The target is a bacterial toxin, with this sequence: MTKQMINYVTVPEFDKDFKTLSKKFRTLEKDFGHMKKYTIETFYEKGVPTTAFVPIEGFCGENYTSNKMRKFSCQSLKGRGSASGIRVIFIWEEETRKITFIEIYFKADQANENKERLQKFIKENFG

The starting binder is a nanobody, numbered sequentially along its chain: QVQLQESGGGLVQAGGSLRLSCAASGTILSKYANGWYRQAPGKERELVAGINSYDYTVYADSVKGRFTISRDNAKNTVYLQMNSLKPEDTAVYYCAVGPEAGILHPLYYHYWGQGTQVTVSS

Backbone model:
Amino acid sequence: MTKQMINYVTVPEFDKDFKTLSKKFRTLEKDFGHMKKYTIETFYEKGVPTTAFVPIEGFCGENYTSNKMRKFSCQSLKGRGSASGIRVIFIWEEETRKITFIEIYFKADQANENKERLQKFIKENFG
Amino acid sequence: QVQLQESGGGLVQAGGSLRLSCAASGTILSKYANGWYRQAPGKERELVAGINSYDYTVYADSVKGRFTISRDNAKNTVYLQMNSLKPEDTAVYYCAVGPEAGILHPLYYHYWGQGTQVTVSS
Repeated sequence: MTKQMINYVTVPEFDKDFKTLSKKFRTLEKDFGHMKKYTIETFYEKGVPTTAFVPIEGFCGENYTSNKMRKFSCQSLKGRGSASGIRVIFIWEEETRKITFIEIYFKADQANENKERLQKFIKENFG
Repeated sequence: QVQLQESGGGLVQAGGSLRLSCAASGTILSKYANGWYRQAPGKERELVAGINSYDYTVYADSVKGRFTISRDNAKNTVYLQMNSLKPEDTAVYYCAVGPEAGILHPLYYHYWGQGTQVTVSS
């Protein structure tokens, strides 16, 4: 059970989301890097259980899990800690150890994830 | 084909002990997360204990200090030792197997056993 590196990719829609939110939250790129290292990698590479993200019902299969990260620390949202309101949607693929970032949004701007993005990605990649 | 078979349930007096076993075929338990869930009538299925491929364990607050999850890799079997049983532990107990590190949420678990009844009398 040695560590295995995670292959991170994004969809173009995520890149647009990220650029837009970075204009509002200037620390977002640094915060996102910290989230990958201390939350995602701690969970998938080191096996440490976490409550920072949960699977999304209806968007999971045998070899992939769609997740919603609800505990994201954003330094630009000082005083909120992990309850910043930033949400990250990602898909984990078990066999390839790949994470695809689908969407990032601020809860005050958007109540819930865009499920059509998830449906499209799943259909195109997992059939 | 993954198959999970629970055993060891039954009727026991409050304060007593039981050991549940889950024998697996078609998979290697030590490569994945192994979980014990329980469901009482009219309630949602809840996590009791989990162990992942890195040997991290988690327990529901209601069972901490009383229940112990363990695994015998040579027998490809996961166990739940249940001590100091209480009537509120009465439920059907399910063994489940999921992705390598995902032990906290039932949607992480892809394969489930049939369940074994545990009944704790006052």

All structures and binding effects described here are computed, not measured.

Now, when it comes to Tyr32→Lys in the binder's CDR1 loop, predicted binding gets better. The starting design has no reliable placement on the toxin, and the new lysine finds no lasting partner there, so contacts do not explain the gain. This variant becomes the template, the running best on which further swaps are made.

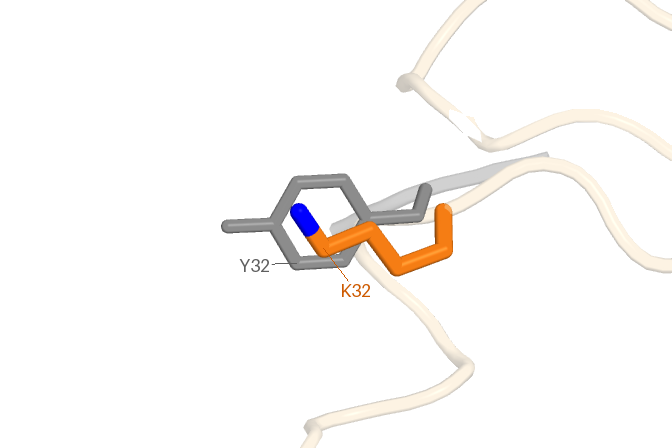
Tyr32→Lys, with the old side chain gray and the new one orange; target residues, blue in close-ups, are too distant to appear here. Throughout, dashed lines are the polar contacts of just the one model drawn; the text counts only contacts that most of the models share.

The Asn52→Asp variant probably binds far less strongly. In CDR2, Asn52 hydrogen-bonds to the backbone of target Gly47, whereas the aspartate variant cannot be placed with confidence. Aspartate is similar in size but charged and lacks the amide's hydrogen-bond donor, and either difference may matter. The template keeps Asn52.

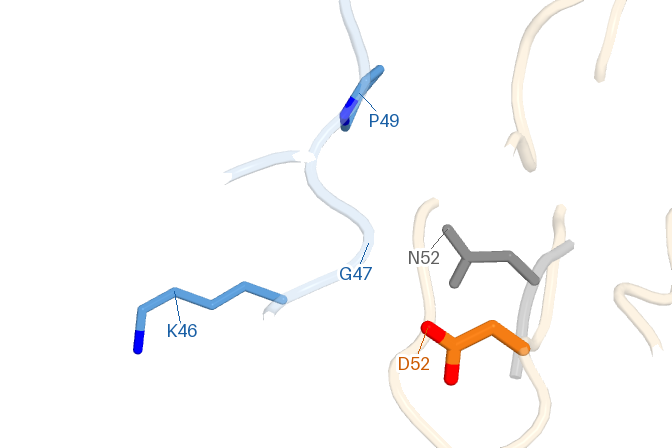
Asn52→Asp beside target Lys46, Gly47 and Pro49.

If Asn52→Arg is introduced, the predicted verdict is severe impairment. Again, a complex with the bond to target Gly47 gives way to an uncertain one. Since both charges fail, the site seems to prefer a compact, neutral amide, and asparagine stays.

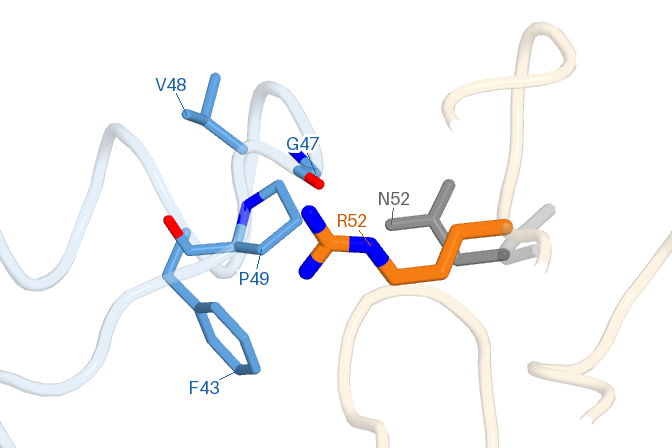
Asn52→Arg, overlaid on the template's pose, with target Phe43, Gly47, Val48 and Pro49.

Tyr108→Asn in the binder's CDR3 is expected to lower affinity. Tyrosine rests against target Phe43 and Pro55, while asparagine only grazes Pro55 and Thr65. A small polar group probably cannot replace a ring on this nonpolar surface, and the swap is dropped.

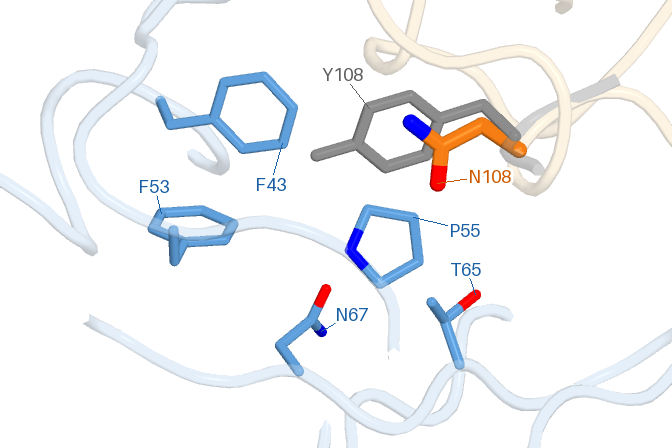
Tyr108→Asn near target Phe43, Pro55 and Thr65.

With Pro99→Thr in CDR3, modelled binding gets much better. Both residues merely brush target Glu94, but neighboring binder Glu100 gains a backbone hydrogen bond to it. Binder Ile103 and Leu104 lose contact with target Pro49 and Thr50, respectively. Removing proline's rigid ring may let the loop settle differently. Thr99 joins the template.

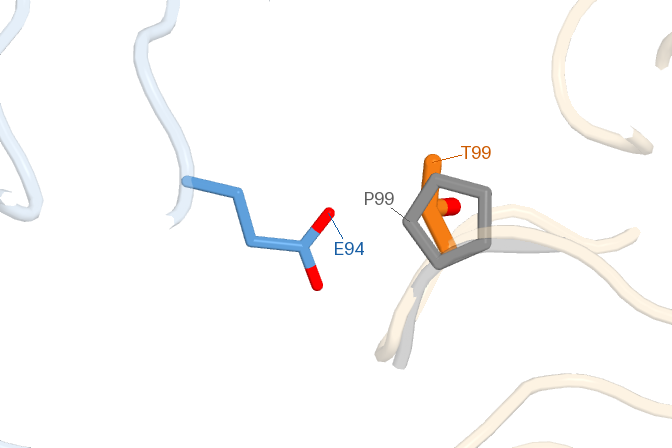
Pro99→Thr beside target Glu94.

The Asn52→Asp/Tyr56→Val/Tyr111→His variant probably binds far less strongly. In the template, Asn52 bonds to target Gly47, Tyr56 covers target Gly47, Val48 and Pro49, and CDR3's Tyr111 hydrogen-bonds to target Glu62. The variant has no dependable binding orientation and is discarded. Asp52, already damaging alone, could account for this, so the other swaps cannot be judged.

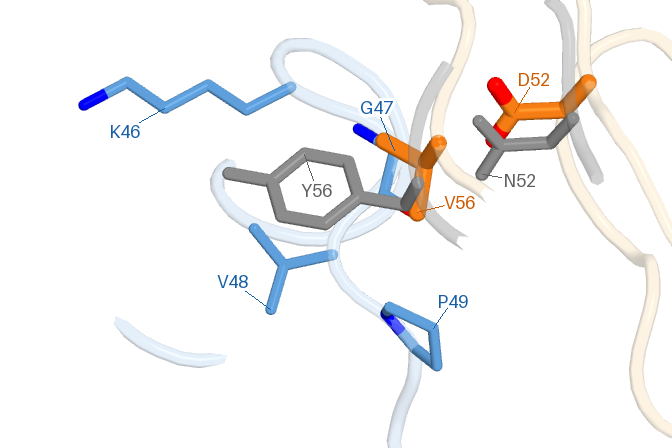
Tyr56→Val and Asn52→Asp with target Lys46 through Pro49.

If Tyr56→Leu/Ala101→Trp is introduced, the computed verdict is a large impairment. In CDR2, Leu56 keeps target Gly47 and Val48 but misses Pro49. In CDR3, Trp101 extends alanine's contact with target Phe43 to Tyr44 and Trp92, while binder Glu100 loses its backbone bond and packing with target Glu94. The bulky ring may displace the loop, though either swap could be responsible. Neither is kept.

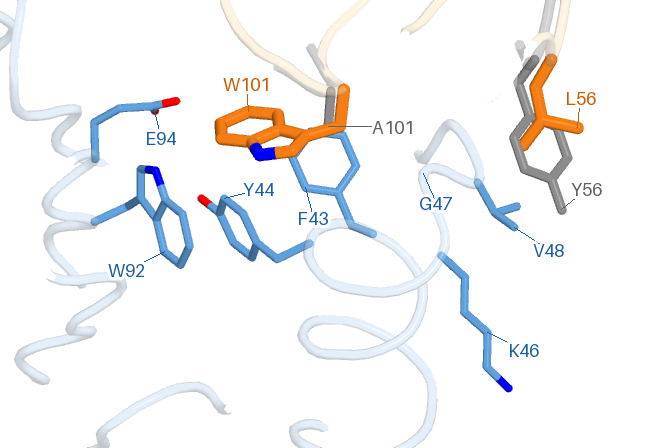
Tyr56→Leu/Ala101→Trp among target Phe43, Tyr44, Gly47, Val48, Trp92 and Glu94.

Tyr54→Phe/Ala101→Val/Leu104→Asn in the binder is expected to raise affinity. Lacking the hydroxyl, CDR2's Phe54 gives up a hydrogen bond to the backbone of target Tyr44, but still lies against Lys3 and Glu45 through Gly47, and adds Met1. Val101 touches target Gly47 as well as Phe43. Asn104, also in CDR3, trades leucine's contact with target Pro49 for a hydrogen bond to the Thr50 backbone. Binder Glu100 loses its packing against target Glu94. No single swap can be credited, and all three enter the template.

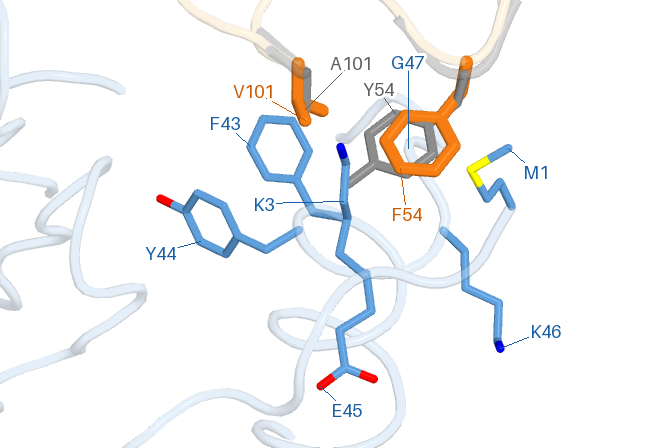
Tyr54→Phe and Ala101→Val with target Met1, Lys3 and Phe43 through Gly47.

When it comes to Glu100→Asp, predicted binding gets worse. Glu100 forms salt bridges with target Lys3 and Arg97, plus its backbone bond to the like-charged Glu94. Aspartate loses these yet sits against Glu94, so the shorter side chain may suffer the repulsion with less compensation. Glutamate stays.

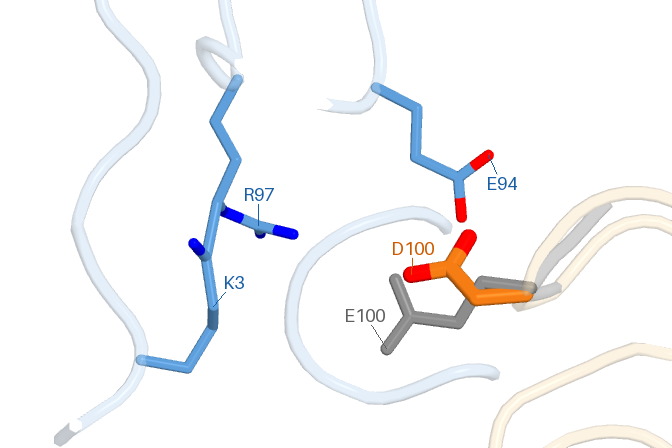
Glu100→Asp with target Lys3, Glu94 and Arg97.

The Phe54→Tyr variant probably binds about as strongly as the template. The restored tyrosine hydrogen-bonds to the backbone of target Glu45 and still covers Glu45 through Gly47, but leaves Met1 and Lys3. This suggests that removing the hydroxyl was not the main source of the earlier gain. Phe54 remains.

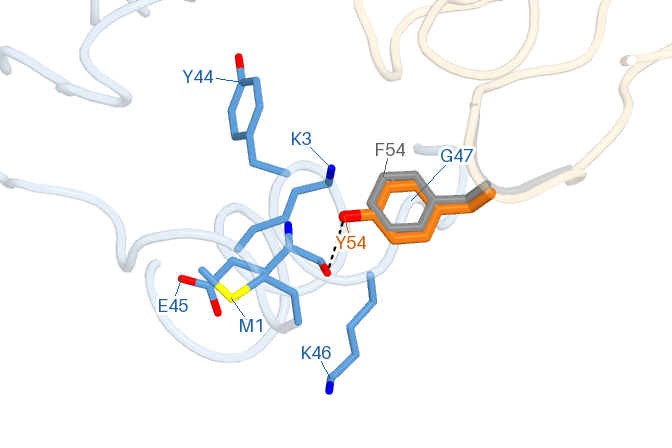
Phe54→Tyr near target Met1, Lys3 and Tyr44 through Gly47.

If Phe54→Arg is introduced, the predicted verdict is essentially no change. Arginine lies along target Lys46 and Gly47 and hydrogen-bonds to Gln4 and the Glu45 backbone, but approaches the positive Arg97. New bonds may offset repulsion and reduced packing. The template is unchanged.

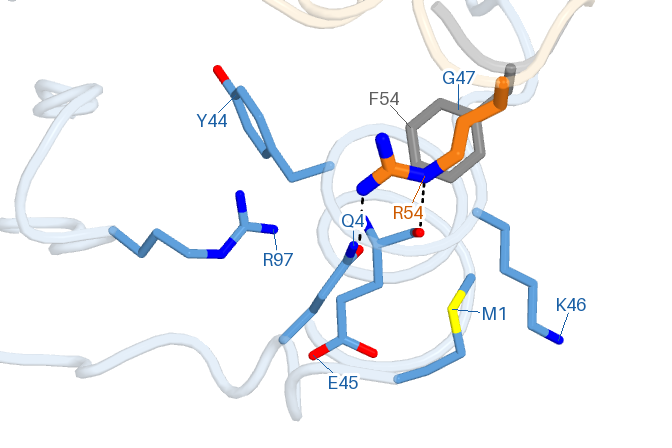
Phe54→Arg with target Gln4, Glu45, Lys46, Gly47 and Arg97.

Lys31→Ile/Glu100→Asp/His110→Tyr in the binder is expected to lower affinity. Position 31, in CDR1, has no stable partner either way, and CDR3's Tyr110 adds target Gly61 to histidine's contact with Glu62. Binder Lys32 gains a salt bridge to target Glu94, and Val101 reaches target Tyr44. Asp100 keeps the salt bridges this time, but again sits near Glu94 without the backbone bond, making it a plausible contributor. The set is dropped.

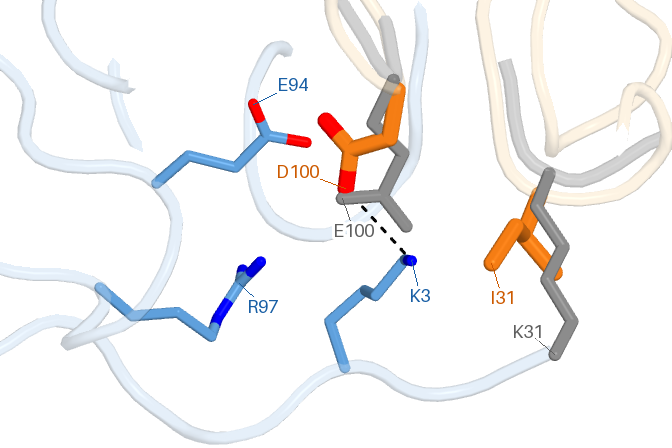
Glu100→Asp and Lys31→Ile, with target Lys3, Glu94 and Arg97.

With Lys31→Ile/Val58→Ile, modelled binding gets better. Position 31 still has no stable partner, and CDR2's Ile58 meets target Pro49 as valine did. The contacts shift elsewhere: binder Lys32 pairs with target Glu94, Ile103 regains target Pro49, and His110 leaves target Glu62. Binder Glu100 now hydrogen-bonds to target Thr65, losing its Arg97 salt bridge but escaping Glu94's charge. This rearrangement may explain the gain, and both swaps join the template.

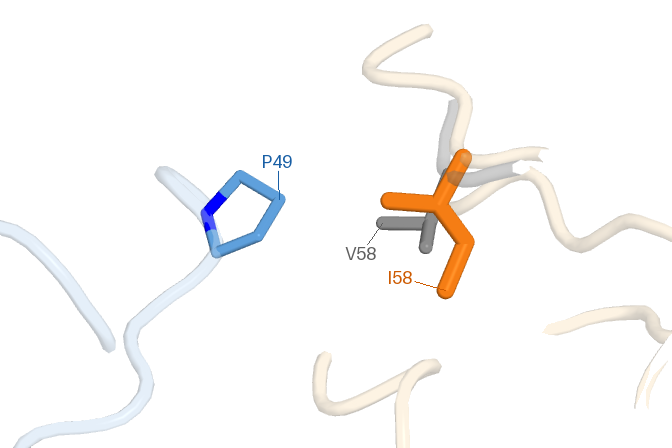
Val58→Ile beside target Pro49.

The Val101→Ser variant probably binds far less strongly. Valine nestles against target Phe43 and Gly47, whereas serine hardly reaches Phe43. A small polar side chain seems a poor match for this aromatic surface, and Val101 stays.

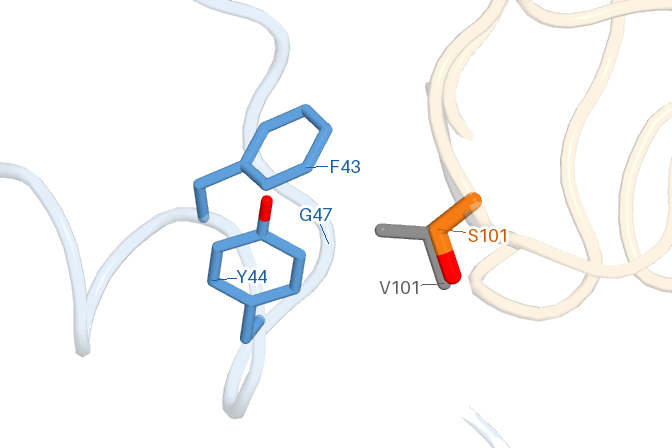
Val101→Ser with target Phe43, Tyr44 and Gly47.

If His110→Tyr is introduced alone, the computed verdict is impairment. Histidine has no lasting contact here, while tyrosine leans on target Glu62 and bonds to its backbone, with binder Tyr111 also settling against Glu62. However, binder Lys32, Glu100 and Ile103 lose target Glu94, Thr65 and Pro49, respectively, and Glu100 returns to target Arg97 and the repulsive Glu94. The local gain apparently costs more elsewhere, so His110 stays.

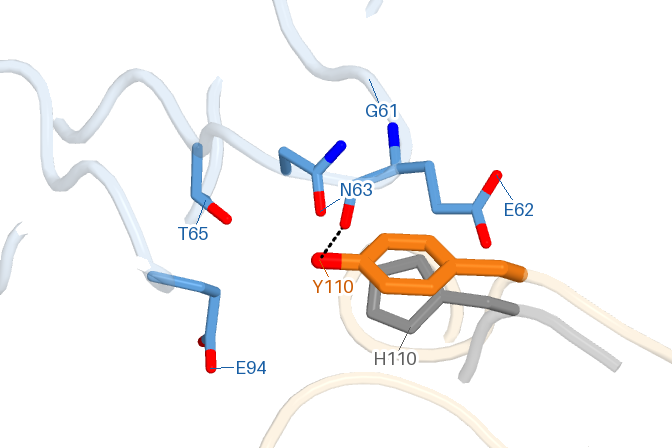
His110→Tyr with target Gly61, Glu62, Thr65 and Glu94.

Glu100→Asp/Pro106→Glu/His110→Tyr in the binder's CDR3 is expected to lower affinity sharply. Asp100 loses glutamate's bond to target Thr65 and contact with Trp92, and lies near Glu94. Tyr110 engages target Gly61 and Glu62, Val101 adds target Tyr44, and position 106 holds no contact before or after. Asp100 and Tyr110 were each unfavorable alone, while Glu106's share is unknown. None is kept.

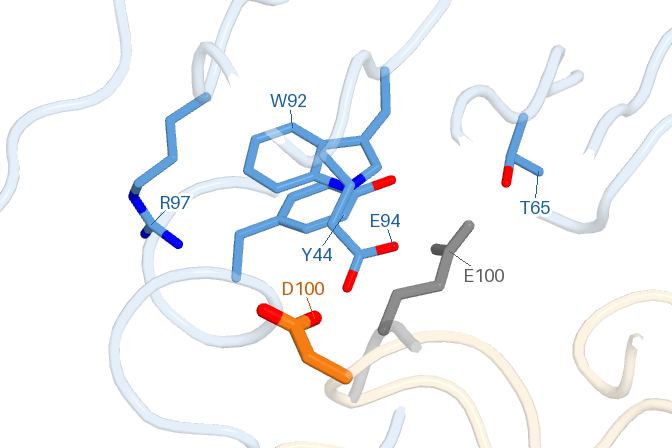
Glu100→Asp among target Tyr44, Thr65, Trp92, Glu94 and Arg97.

When it comes to Leu29→Ser in CDR1, predicted binding stays about where it was. Neither side chain consistently meets the toxin, which fits the neutral result. The template keeps leucine.

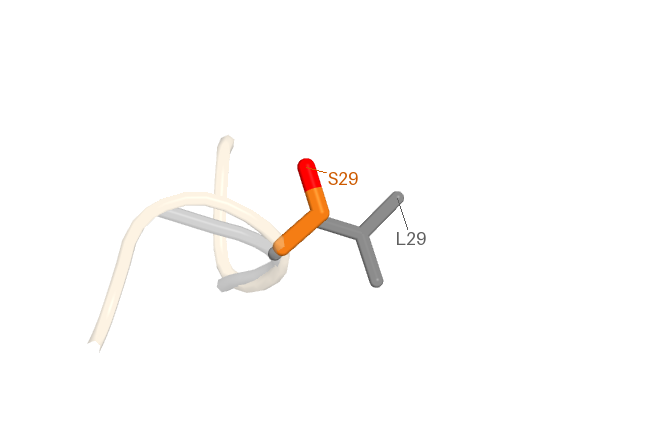
Leu29→Ser, with no target residue near enough to draw.

The Tyr56→Ile variant probably binds about as strongly as the template. Isoleucine covers target Gly47, Val48 and Pro49 just as tyrosine does, suggesting that nonpolar coverage matters more than the ring or hydroxyl. Tyr56 is retained.

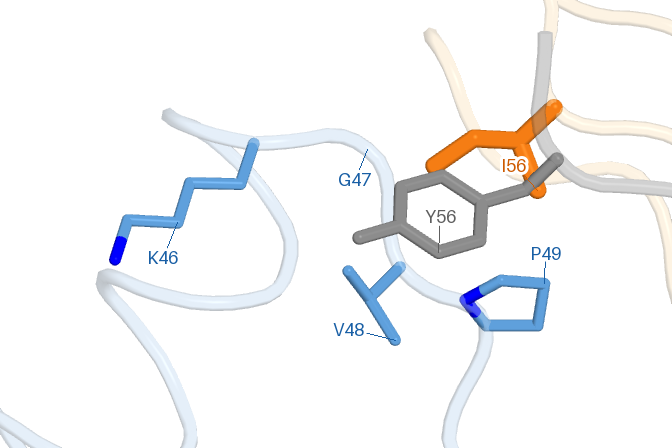
Tyr56→Ile beside target Lys46 through Pro49.

The best design across these rounds carries Lys31→Ile/Tyr32→Lys/Tyr54→Phe/Val58→Ile/Pro99→Thr/Ala101→Val/Leu104→Asn. It has a confidently modelled interface and is predicted to bind far better than the start.

Its sequence is: QVQLQESGGGLVQAGGSLRLSCAASGTILSIKANGWYRQAPGKERELVAGINSFDYTIYADSVKGRFTISRDNAKNTVYLQMNSLKPEDTAVYYCAVGTEVGINHPLYYHYWGQGTQVTVSS

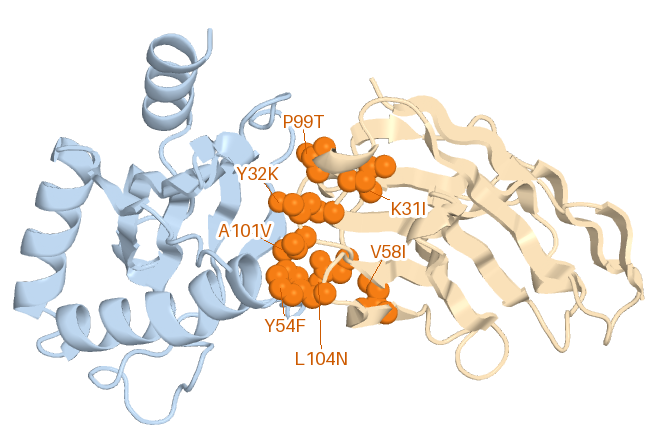
The final complex, with the target pale blue, the binder pale orange and side chains that differ from the start as orange spheres.

The predictions favor a binder whose CDR2 follows the target from Glu45 to Pro49, with a neutral Asn52 bonding to the backbone and nonpolar surface at positions 56 and 58. Binder position 54 is more permissive, accepting phenylalanine, tyrosine or arginine.

In CDR3, they favor threonine over proline at 99, glutamate's reach at 100, a compact hydrophobic residue at 101 against target Phe43, and an aromatic ring at 108 against target Phe43 and Pro55. Binder Ile103, Asn104, His105 and Leu107 extend the modelled interface over target Pro49, Thr50, Val54, Pro55 and Glu57, though none was tested alone. In CDR1, Lys32 supplies a positive partner for target Glu94.

The predictions argue against aspartate or arginine at binder position 52, aspartate at 100, small polar residues at 101 or 108, and tyrosine at 110, whose added contacts come with losses elsewhere.